Editing a minibinder against Crossiella GbsR

The target is the DNA-binding transcriptional regulator GbsR (MarR family) from Crossiella.

Target sequence: MTGPTPPARDEAAVARFVERFALILTDAGWPRMPSRIFASLLASDDGTRTAADLATHLQISPAAVSGGVRYLTDIGLATKERSPGARRDHYRVRDDLWFETLMRREQQISRWVQSVKEGIQAVGPTTPAGHRLELTRDFFEFLQTELPTLVANWQRPSPP

Starting binder: SKNEAEAEMALDMVPVNLIRLETAIDNATDDPDSERAIAEAMEALREAVEEAKEALERLNREQ

Co-folded model of the target and the binder:
């Protein structure tokens, strides 16, 4: 069913979103160029851009684009695709990448829980260090419960 | 909808803060600044998870 005509994109507001979100990611410890590239992909209508589009949109060099997209693909937040008939690769953020990113990290969190449990045994569970490590274990176990629940309960907005 | 946009933003902050925590752990040395960075990242991640839960709850009530 075709819905109402979607509102036109406000490219000035899109540019402001990209820079604000990239700052949030950078403040969270991400490198600057991957953060800007990720925000630009999220803001695109179909979730894709070519390297040339990214360079133009963000006013950065092709080398910066190459490094930033490599970072994003290495950690699983973007994929490289070649459209049928296209001569250039596209980079995409996918609707289900958040699920796969979080599930990929679930194994990391499990390793953290195991490491803390071994630490509790090493220092003794009734020592002050043991009690502090139990609080850390409890936090990682909280993540193990809550992250899958968030993913299972997520519903994405309908596209226009 | 406004609630869908809020839920999407809140969910996006969860992997952001998880990556922050991983970075703090990976960069950690045996010093108080590293311990504080890890503790701050843990708290930021807890808050992001709680905000995402609240946003999803609001969205689910409207759907």
């Amino acid at each position: 069913m075709t819905g109402p005509t979607p509102p036109a994109r406000d490219e000035a507001a899109v540019a402001r979103f990209v820079e604000r979100f990239a700052l949030i990611l950078t403040d969270a410890g991400w490198p600057r160029m991957p953060s800007r590239i990720f925000a630009s992909l999220l803001a695109s209508d179909d979730g894709t851009r070519t390297a040339a589009d990214l360079a133009t949109h963000l006013q950065i060099s092709p080398a910066a684009v190459s490094g930033g997209v490599r970072y994003l693909t290495d950690i699983g937040l973007a994929t490289k695709e070649r459209s049928p008939g296209a001569r250039r690769d596209h980079y995409r953020v996918r609707d289900d990448l958040w699920f796969e990113t979080l599930m990929r990290r679930e194994q990391q969190i499990s390793r953290w829980v195991q490491s803390v449990k071994e630490g509790i045994q090493a220092v003794g569970p009734t020592t002050p260090a043991g009690h502090r490590l139990e609080l850390t274990r409890d936090f990682f176990e909280f993540l193990q419960t809550e992250l899958p629940t968030l993913v299972a309960n997520w519903q994405r907005p309908s596209p226009p | 909808s406004k609630n869908e946009a809020e839920a999407e933003m809140a969910l996006d902050m969860v992997p952001v803060n998880l990556i922050r925590l991983e970075t703090a752990i990976d960069n950690a040395t045996d010093d108080p600044d590293s311990e504080r960075a890890i503790a701050e990242a843990m708290e930021a991640l807890r808050e992001a998870v709680e905000e995402a839960k609240e946003a999803l709850e609001r969205l689910n009530r409207e759907q």

Every structure and binding outcome here is a computed prediction, and nothing has been measured.

The first candidate makes the edit Arg20Tyr in the starting binder, our initial reference. Arg20, on helix 1, rests against the target's Ala28. The predicted verdict is neutral for binding. The tyrosine hydrogen-bonds to the target backbone at Ala28 and Gly29 and reaches Trp30, but these additions bring no clear benefit, and the reference stays.

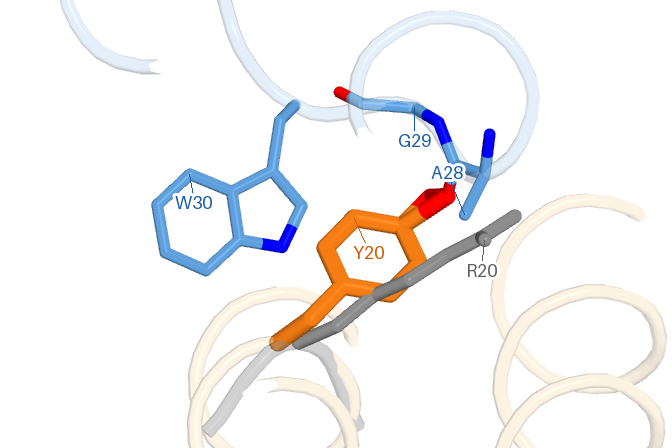
Arg20Tyr beside target Ala28, Gly29 and Trp30, with the old side chain gray, the new one orange and target residues blue. Each close-up shows one of several predicted models, with close polar atoms joined by dashes; the discussion ignores those that don't recur across predictions.

Next come Glu8Val, Pro15Leu and Leu45Trp. On helix 1, Glu8 touches target Trp154 and Pro15 touches Trp98; on helix 2, Leu45 meets target Phe139 and Leu143. This candidate is predicted to perform worse than the reference. No reliable binding arrangement emerges. Tryptophan may be too bulky at 45, though any of the edits could be responsible.

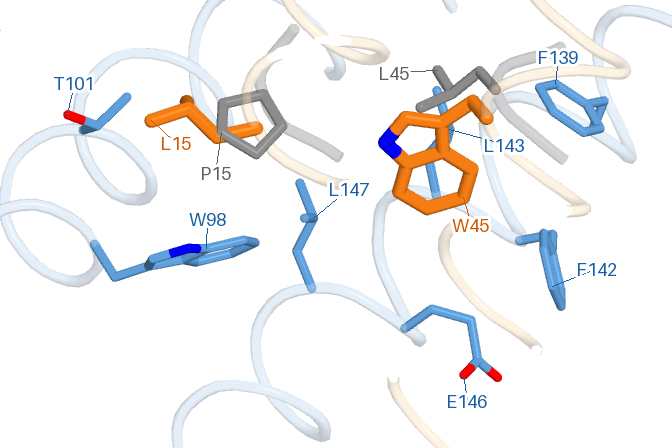
Leu45Trp and Pro15Leu with target Trp98, Phe139 and Leu143.

Asp12Glu is paired with Glu22Lys. Asp12 only grazes target Leu42 and Trp98, while Glu22 forms a salt bridge with the target's Arg105 and lies against Trp112. Swap these in and the expected result is a weaker binder. Its placement is uncertain. Lysine would put a positive charge beside Arg105, a plausible cause that is not tested separately.

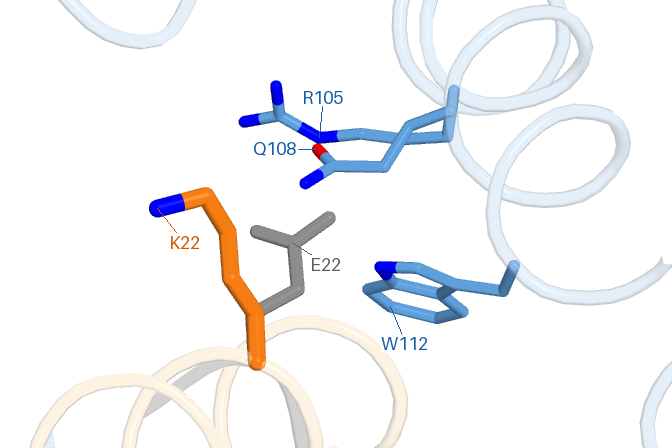
Glu22Lys with target Arg105, Gln108 and Trp112.

Another candidate combines Glu8Tyr, Ala52Gln and Leu56Glu. Glu8 contacts target Trp154, Ala52 contacts Leu150, and Leu56 spans both. The computed binding call is weakened relative to the reference. The model cannot settle on a complex. Bringing polar and charged groups from helix 2 onto this hydrophobic surface probably costs hydration without offering partners in return.

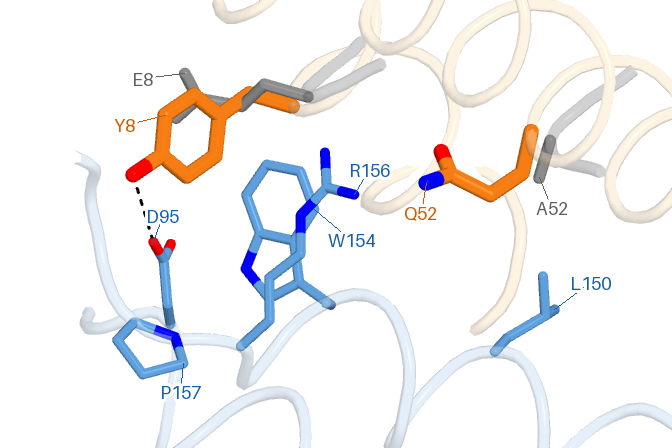
Glu8Tyr and Ala52Gln near target Leu150 and Trp154.

Pro15Phe alone replaces the helix 1 proline that sits against target Trp98. The edit is annotated as affinity-enhancing in the prediction. Phenylalanine keeps Trp98 and adds target Thr101, while the binder's Val14 gains Leu150 and its Val16 loses Leu25. The ring likely covers more nonpolar surface, and removing a mid-helix proline may also steady the helix. This candidate becomes the reference.

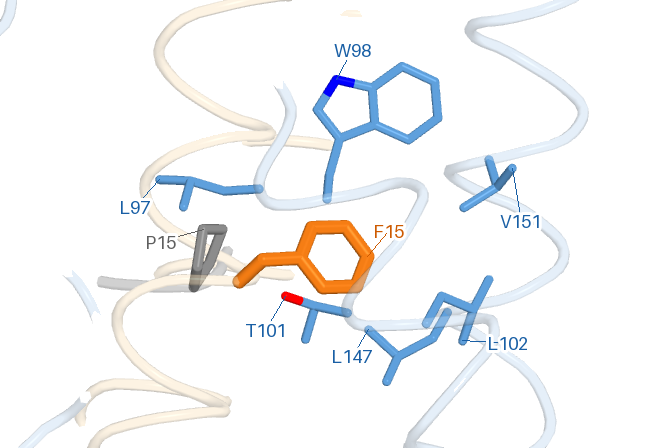
Pro15Phe among target Trp98, Thr101 and Leu102.

Arg20Gln edits a residue that now only brushes target Ala28. Predicted engagement of the target persists essentially unchanged. Glutamine makes the same marginal contact, suggesting that the positive charge here contributes little. The reference keeps arginine.

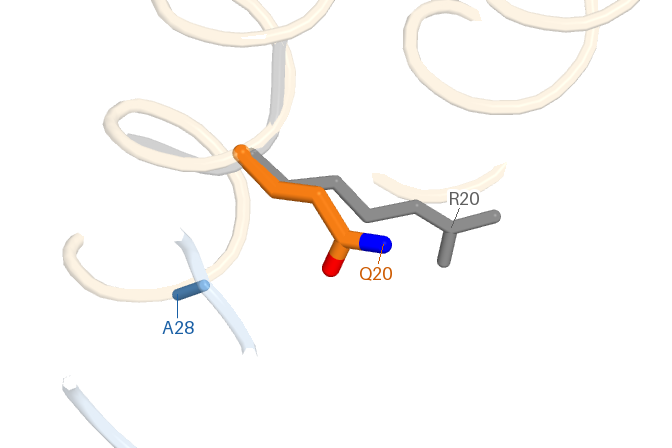
Arg20Gln beside target Ala28.

Ala52Leu enlarges the helix 2 residue facing target Leu150. The modelled verdict is strongly destabilizing for binding. No dependable pose is found. Both side chains are nonpolar, so size is the likely problem: alanine may let the helix approach the target more closely than leucine can.

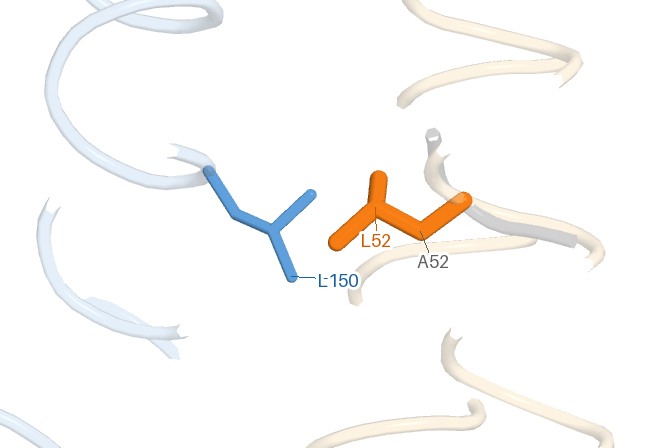
Ala52Leu next to target Leu150.

Leu11Val, Leu45Tyr and Ala52Leu come together. Leu11 touches target Trp98 and Trp154, Leu45 touches Phe139 and Leu143, and Ala52 faces Leu150. Against the target, this candidate is predicted to do far worse than the reference. Its position is again unresolved. Ala52Leu causes a large drop by itself, so little can be learned about the other edits.

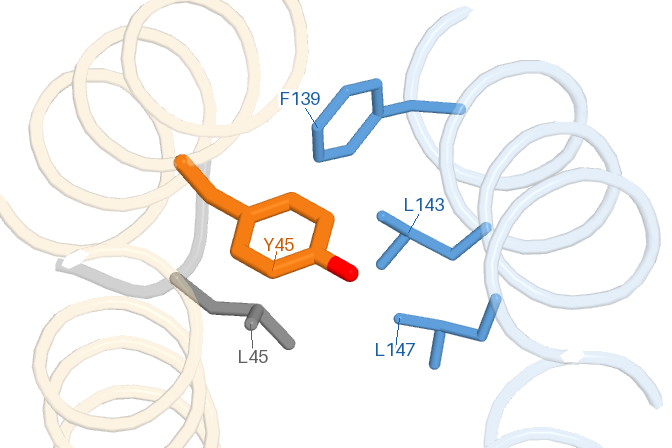
Leu45Tyr with target Phe139, Leu143 and Leu147.

Val49Ile and Leu59Arg both lie on helix 2. Val49 contacts target Phe142, Glu146 and Leu150, and Leu59 leans on Trp154. With these swapped in, the binder is predicted to be stronger. Ile49 trades Glu146 for the nonpolar Leu147. Arg59 stays against Trp154 and hydrogen-bonds to the target backbone at Asn153 and Trp154, while the binder's Asn60 bonds to Asn153. Fuller hydrophobic packing and a polar anchor near the end of the target helix could each help. Both edits pass into the reference.

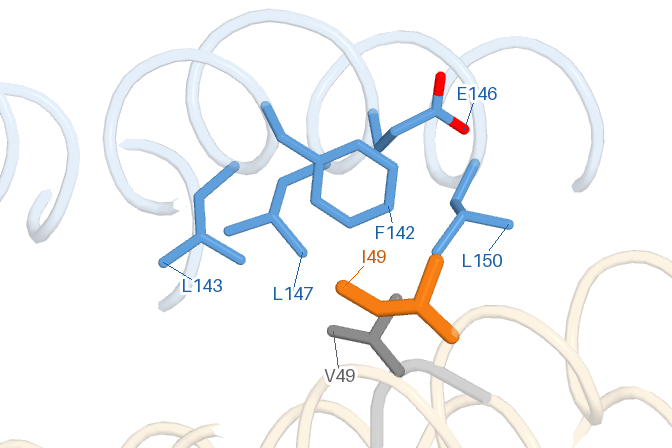
Val49Ile with target Phe142, Glu146, Leu147 and Leu150.

The next edits are Asp12Leu and Val16Phe. In the reference, Asp12 touches and hydrogen-bonds to target Trp98, and Val16 meets Leu25 and Trp30. The predicted binding call is about unchanged. Leu12 gives up the hydrogen bond but reaches target Phe21 and Phe38, and Phe16 also adds Phe38. The extra nonpolar contact may merely offset the lost bond. Neither edit is kept.

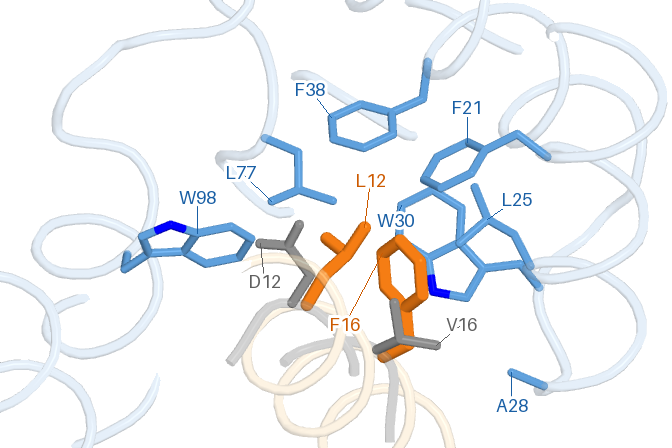
Val16Phe and Asp12Leu with target Phe21, Leu25, Trp30, Phe38 and Trp98.

Ala7Gln and Ile25Ala sit toward opposite ends of helix 1. Ala7 touches target Trp154, and Ile25 touches Trp112 and Phe140. The computed annotation for the pair is affinity-reducing. Gln7 hardly reaches Trp154, Ala25 loses Phe140, and the binder's Ile49 and Leu56 slip off target Leu150. Thinner packing at both ends of the helix is a reasonable explanation.

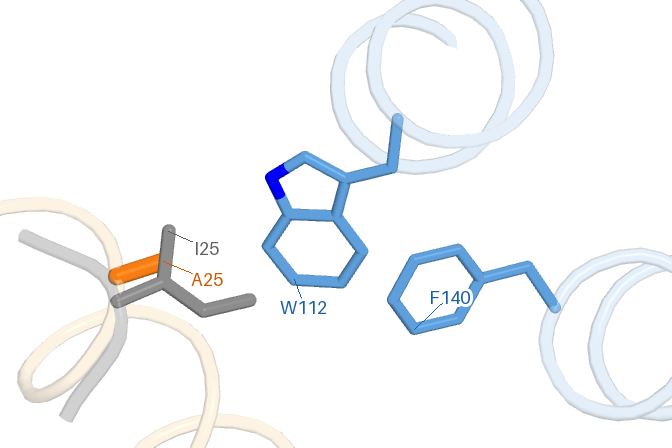
Ile25Ala with target Trp112 and Phe140.

Leu11Met and Leu21Arg follow. Leu11 lies against target Leu150 and Trp154, and the binder's Leu21 against target Trp112. Modelled engagement wanes sharply. No trustworthy complex is produced. Arginine would bring a charge into a largely aromatic patch, which seems the likelier culprit, although the methionine is not ruled out.

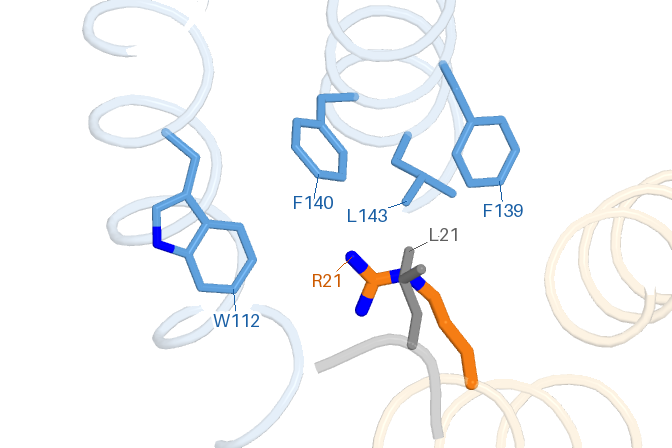
Leu21Arg near target Trp112, Phe139, Phe140 and Leu143.

This candidate carries Leu21Ile, Leu45Arg and Arg59Val. Leu21 contacts target Trp112, Leu45 contacts Phe139 and Leu143, and Arg59 holds the backbone of Asn153 and Trp154. The predicted verdict is severely destabilizing for binding. The binder cannot be placed with confidence. Arginine at 45 would face hydrophobic residues, and valine cannot make the side-chain hydrogen bonds of Arg59; either could contribute.

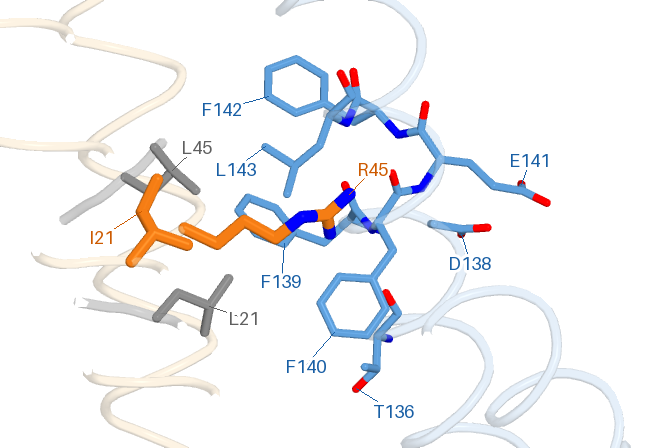
Leu21Ile and Leu45Arg near target Phe139, Phe140 and Leu143.

Leu45Met accompanies Ile49Val. Leu45 meets target Phe139 and Leu143, and Ile49 meets Phe142, Leu147 and Leu150. The candidate performs worse than the reference in the prediction. Met45 keeps its neighbors and adds target Leu147, whereas Val49 retreats from Leu147 to Glu146. This hints that the extra carbon of isoleucine matters, though methionine may share the blame.

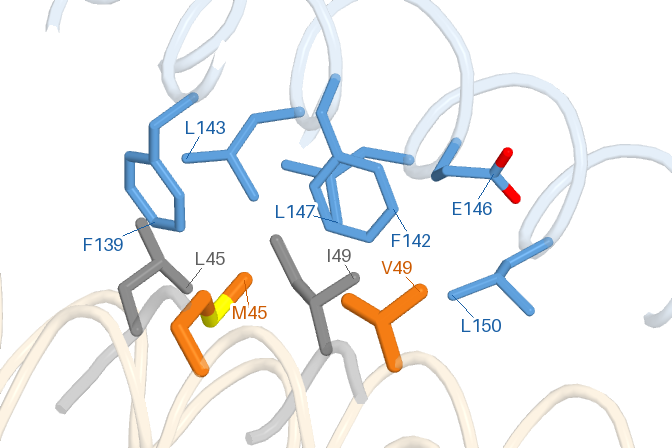
Ile49Val and Leu45Met with target Phe139, Phe142, Glu146 and Leu147.

Val14Met, Phe15Tyr and Arg46Leu are tried together. Val14 touches target Leu150, Phe15 touches Trp98 and Leu102, and Arg46 lies along Phe139. Swapping them in gives a much weaker predicted binder. Met14 adds target Leu147, Tyr15 exchanges Trp98 for Thr101, and Leu46 shifts to Phe142. The binder's Ile49 and Ala52 both lose Leu150. The hydroxyl may fit poorly at 15, or methionine may crowd helix 2 away; the effects cannot be separated.

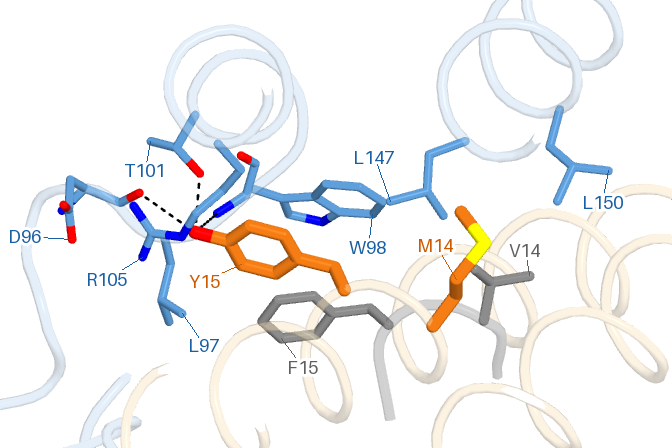
Phe15Tyr and Val14Met with target Trp98, Thr101, Leu147 and Leu150.

Glu8His, Leu11Ile and Asp12Ile cluster early in helix 1. Glu8 touches target Trp154, Leu11 touches Leu150 and Trp154, and Asp12 hydrogen-bonds to Trp98. The computed binding call is greatly improved relative to the reference. His8 contacts target Asp95 and both tryptophans, and now supplies a hydrogen bond to Trp98. Ile11 adds Trp98, and Ile12 sits against target Phe38, Leu42 and Trp98. The combination plausibly succeeds by removing acidic groups from a mostly nonpolar region while retaining the hydrogen bond, which the earlier Asp12Leu candidate gives up. No single edit can be credited, and all three enter the reference.

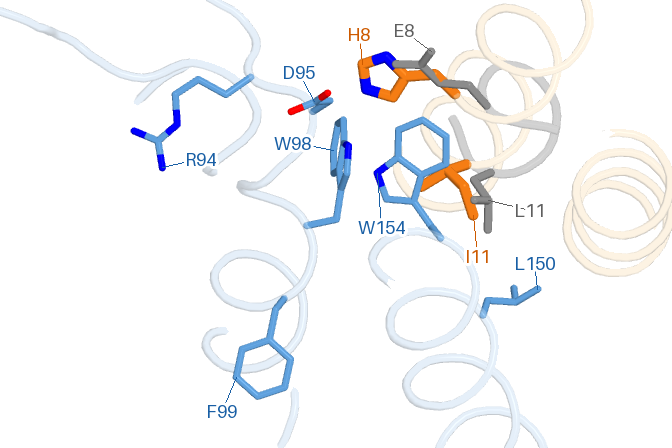
Leu11Ile and Glu8His with target Asp95, Trp98, Leu150 and Trp154.

Leu18Lys comes with Leu56Val. Leu18 lies against target Arg105 and Trp112, and Leu56 against Leu150, Asn153 and Trp154. The pair is annotated as strongly affinity-reducing in the model. Lys18 leaves both partners for target Leu147, and the shorter Val56 loses Leu150. Repulsion from Arg105 and reduced hydrophobic cover are both likely costs.

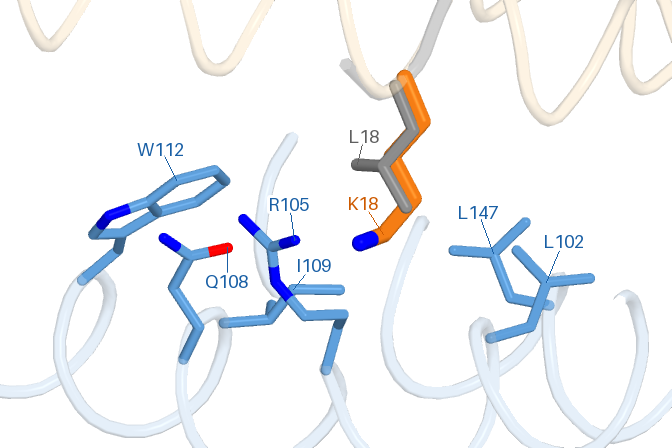
Leu18Lys with target Arg105, Trp112 and Leu147.

Phe15Trp enlarges the ring nestled among target Trp98, Thr101, Leu102 and Val151. Predicted engagement falls off steeply. Tryptophan reaches target Leu97 but loses Leu102 and Val151. The binder's His8 also loses its hydrogen bond to Trp98, and Ile12 loses Phe38. The indole appears too large to sit where phenylalanine does, disturbing the neighboring contacts.

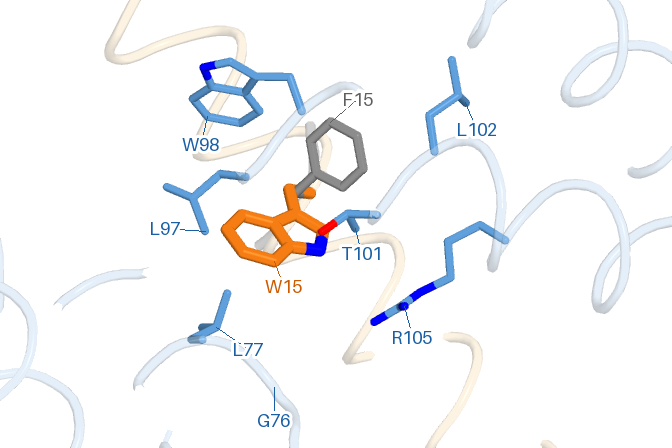
Phe15Trp with target Leu97, Trp98, Thr101 and Leu102.

Val14Ile, Leu45Met and Lys53Arg are all conservative edits. Val14 touches target Leu150, Leu45 touches Phe139 and Leu143, and Lys53 forms a salt bridge with Glu146. The predicted verdict is neutral for binding. Ile14 moves to target Leu147, while Met45 and Arg53 preserve the old interactions. Methionine seems tolerated at 45, pointing tentatively to Ile49Val as the cause of the earlier drop. The reference stands.

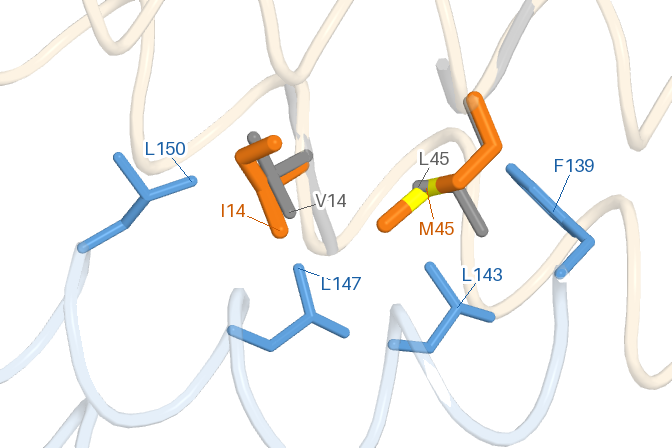
Leu45Met and Val14Ile with target Phe139, Leu143, Leu147 and Leu150.

The best design overall carries Glu8His, Leu11Ile, Asp12Ile, Pro15Phe, Val49Ile and Leu59Arg. It is predicted to bind far better than the starting binder, with a confidently modelled interface.

Final binder: SKNEAEAHMAIIMVFVNLIRLETAIDNATDDPDSERAIAEAMEALREAIEEAKEALERRNREQ

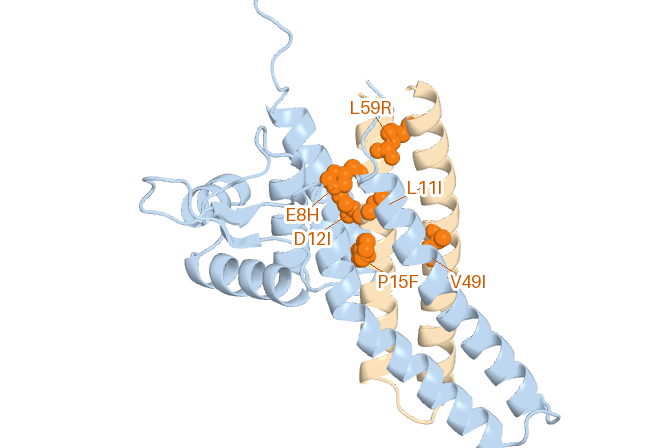
The whole final complex, with the target pale blue, the binder pale orange and side chains that differ from the start as orange spheres.

For this target, the predictions favor closely fitted hydrophobic side chains on both binder helices, with a few well-placed polar groups. On helix 1, the clearest preference is phenylalanine at 15, against target Trp98, Thr101 and Leu102; it beats both proline and tryptophan in single edits. His8, Ile11 and Ile12 are favored as a set, surrounding target Trp98 with nonpolar contact and a hydrogen bond. The binder's Leu18, Leu21 and Ile25 cover target Trp112, and its Glu22 pairs with Arg105. Position 20 tolerates arginine, glutamine or tyrosine.

On helix 2, the predictions favor leucine or perhaps methionine at 45 against target Phe139 and Leu143, and isoleucine at 49 against Phe142 and Leu147. Small Ala52 and nonpolar Leu56 suit target Leu150, a positive residue at 53 pairs with Glu146, and Arg59 reaches the backbone at Asn153 and Trp154.

The best-supported things to avoid are leucine at 52 and tryptophan at 15, both apparently too large. Evidence from combined edits also argues, less firmly, against positive charge at 18, 21 or 22, aromatic or charged residues at 45, and shorter side chains at 25, 49 or 56.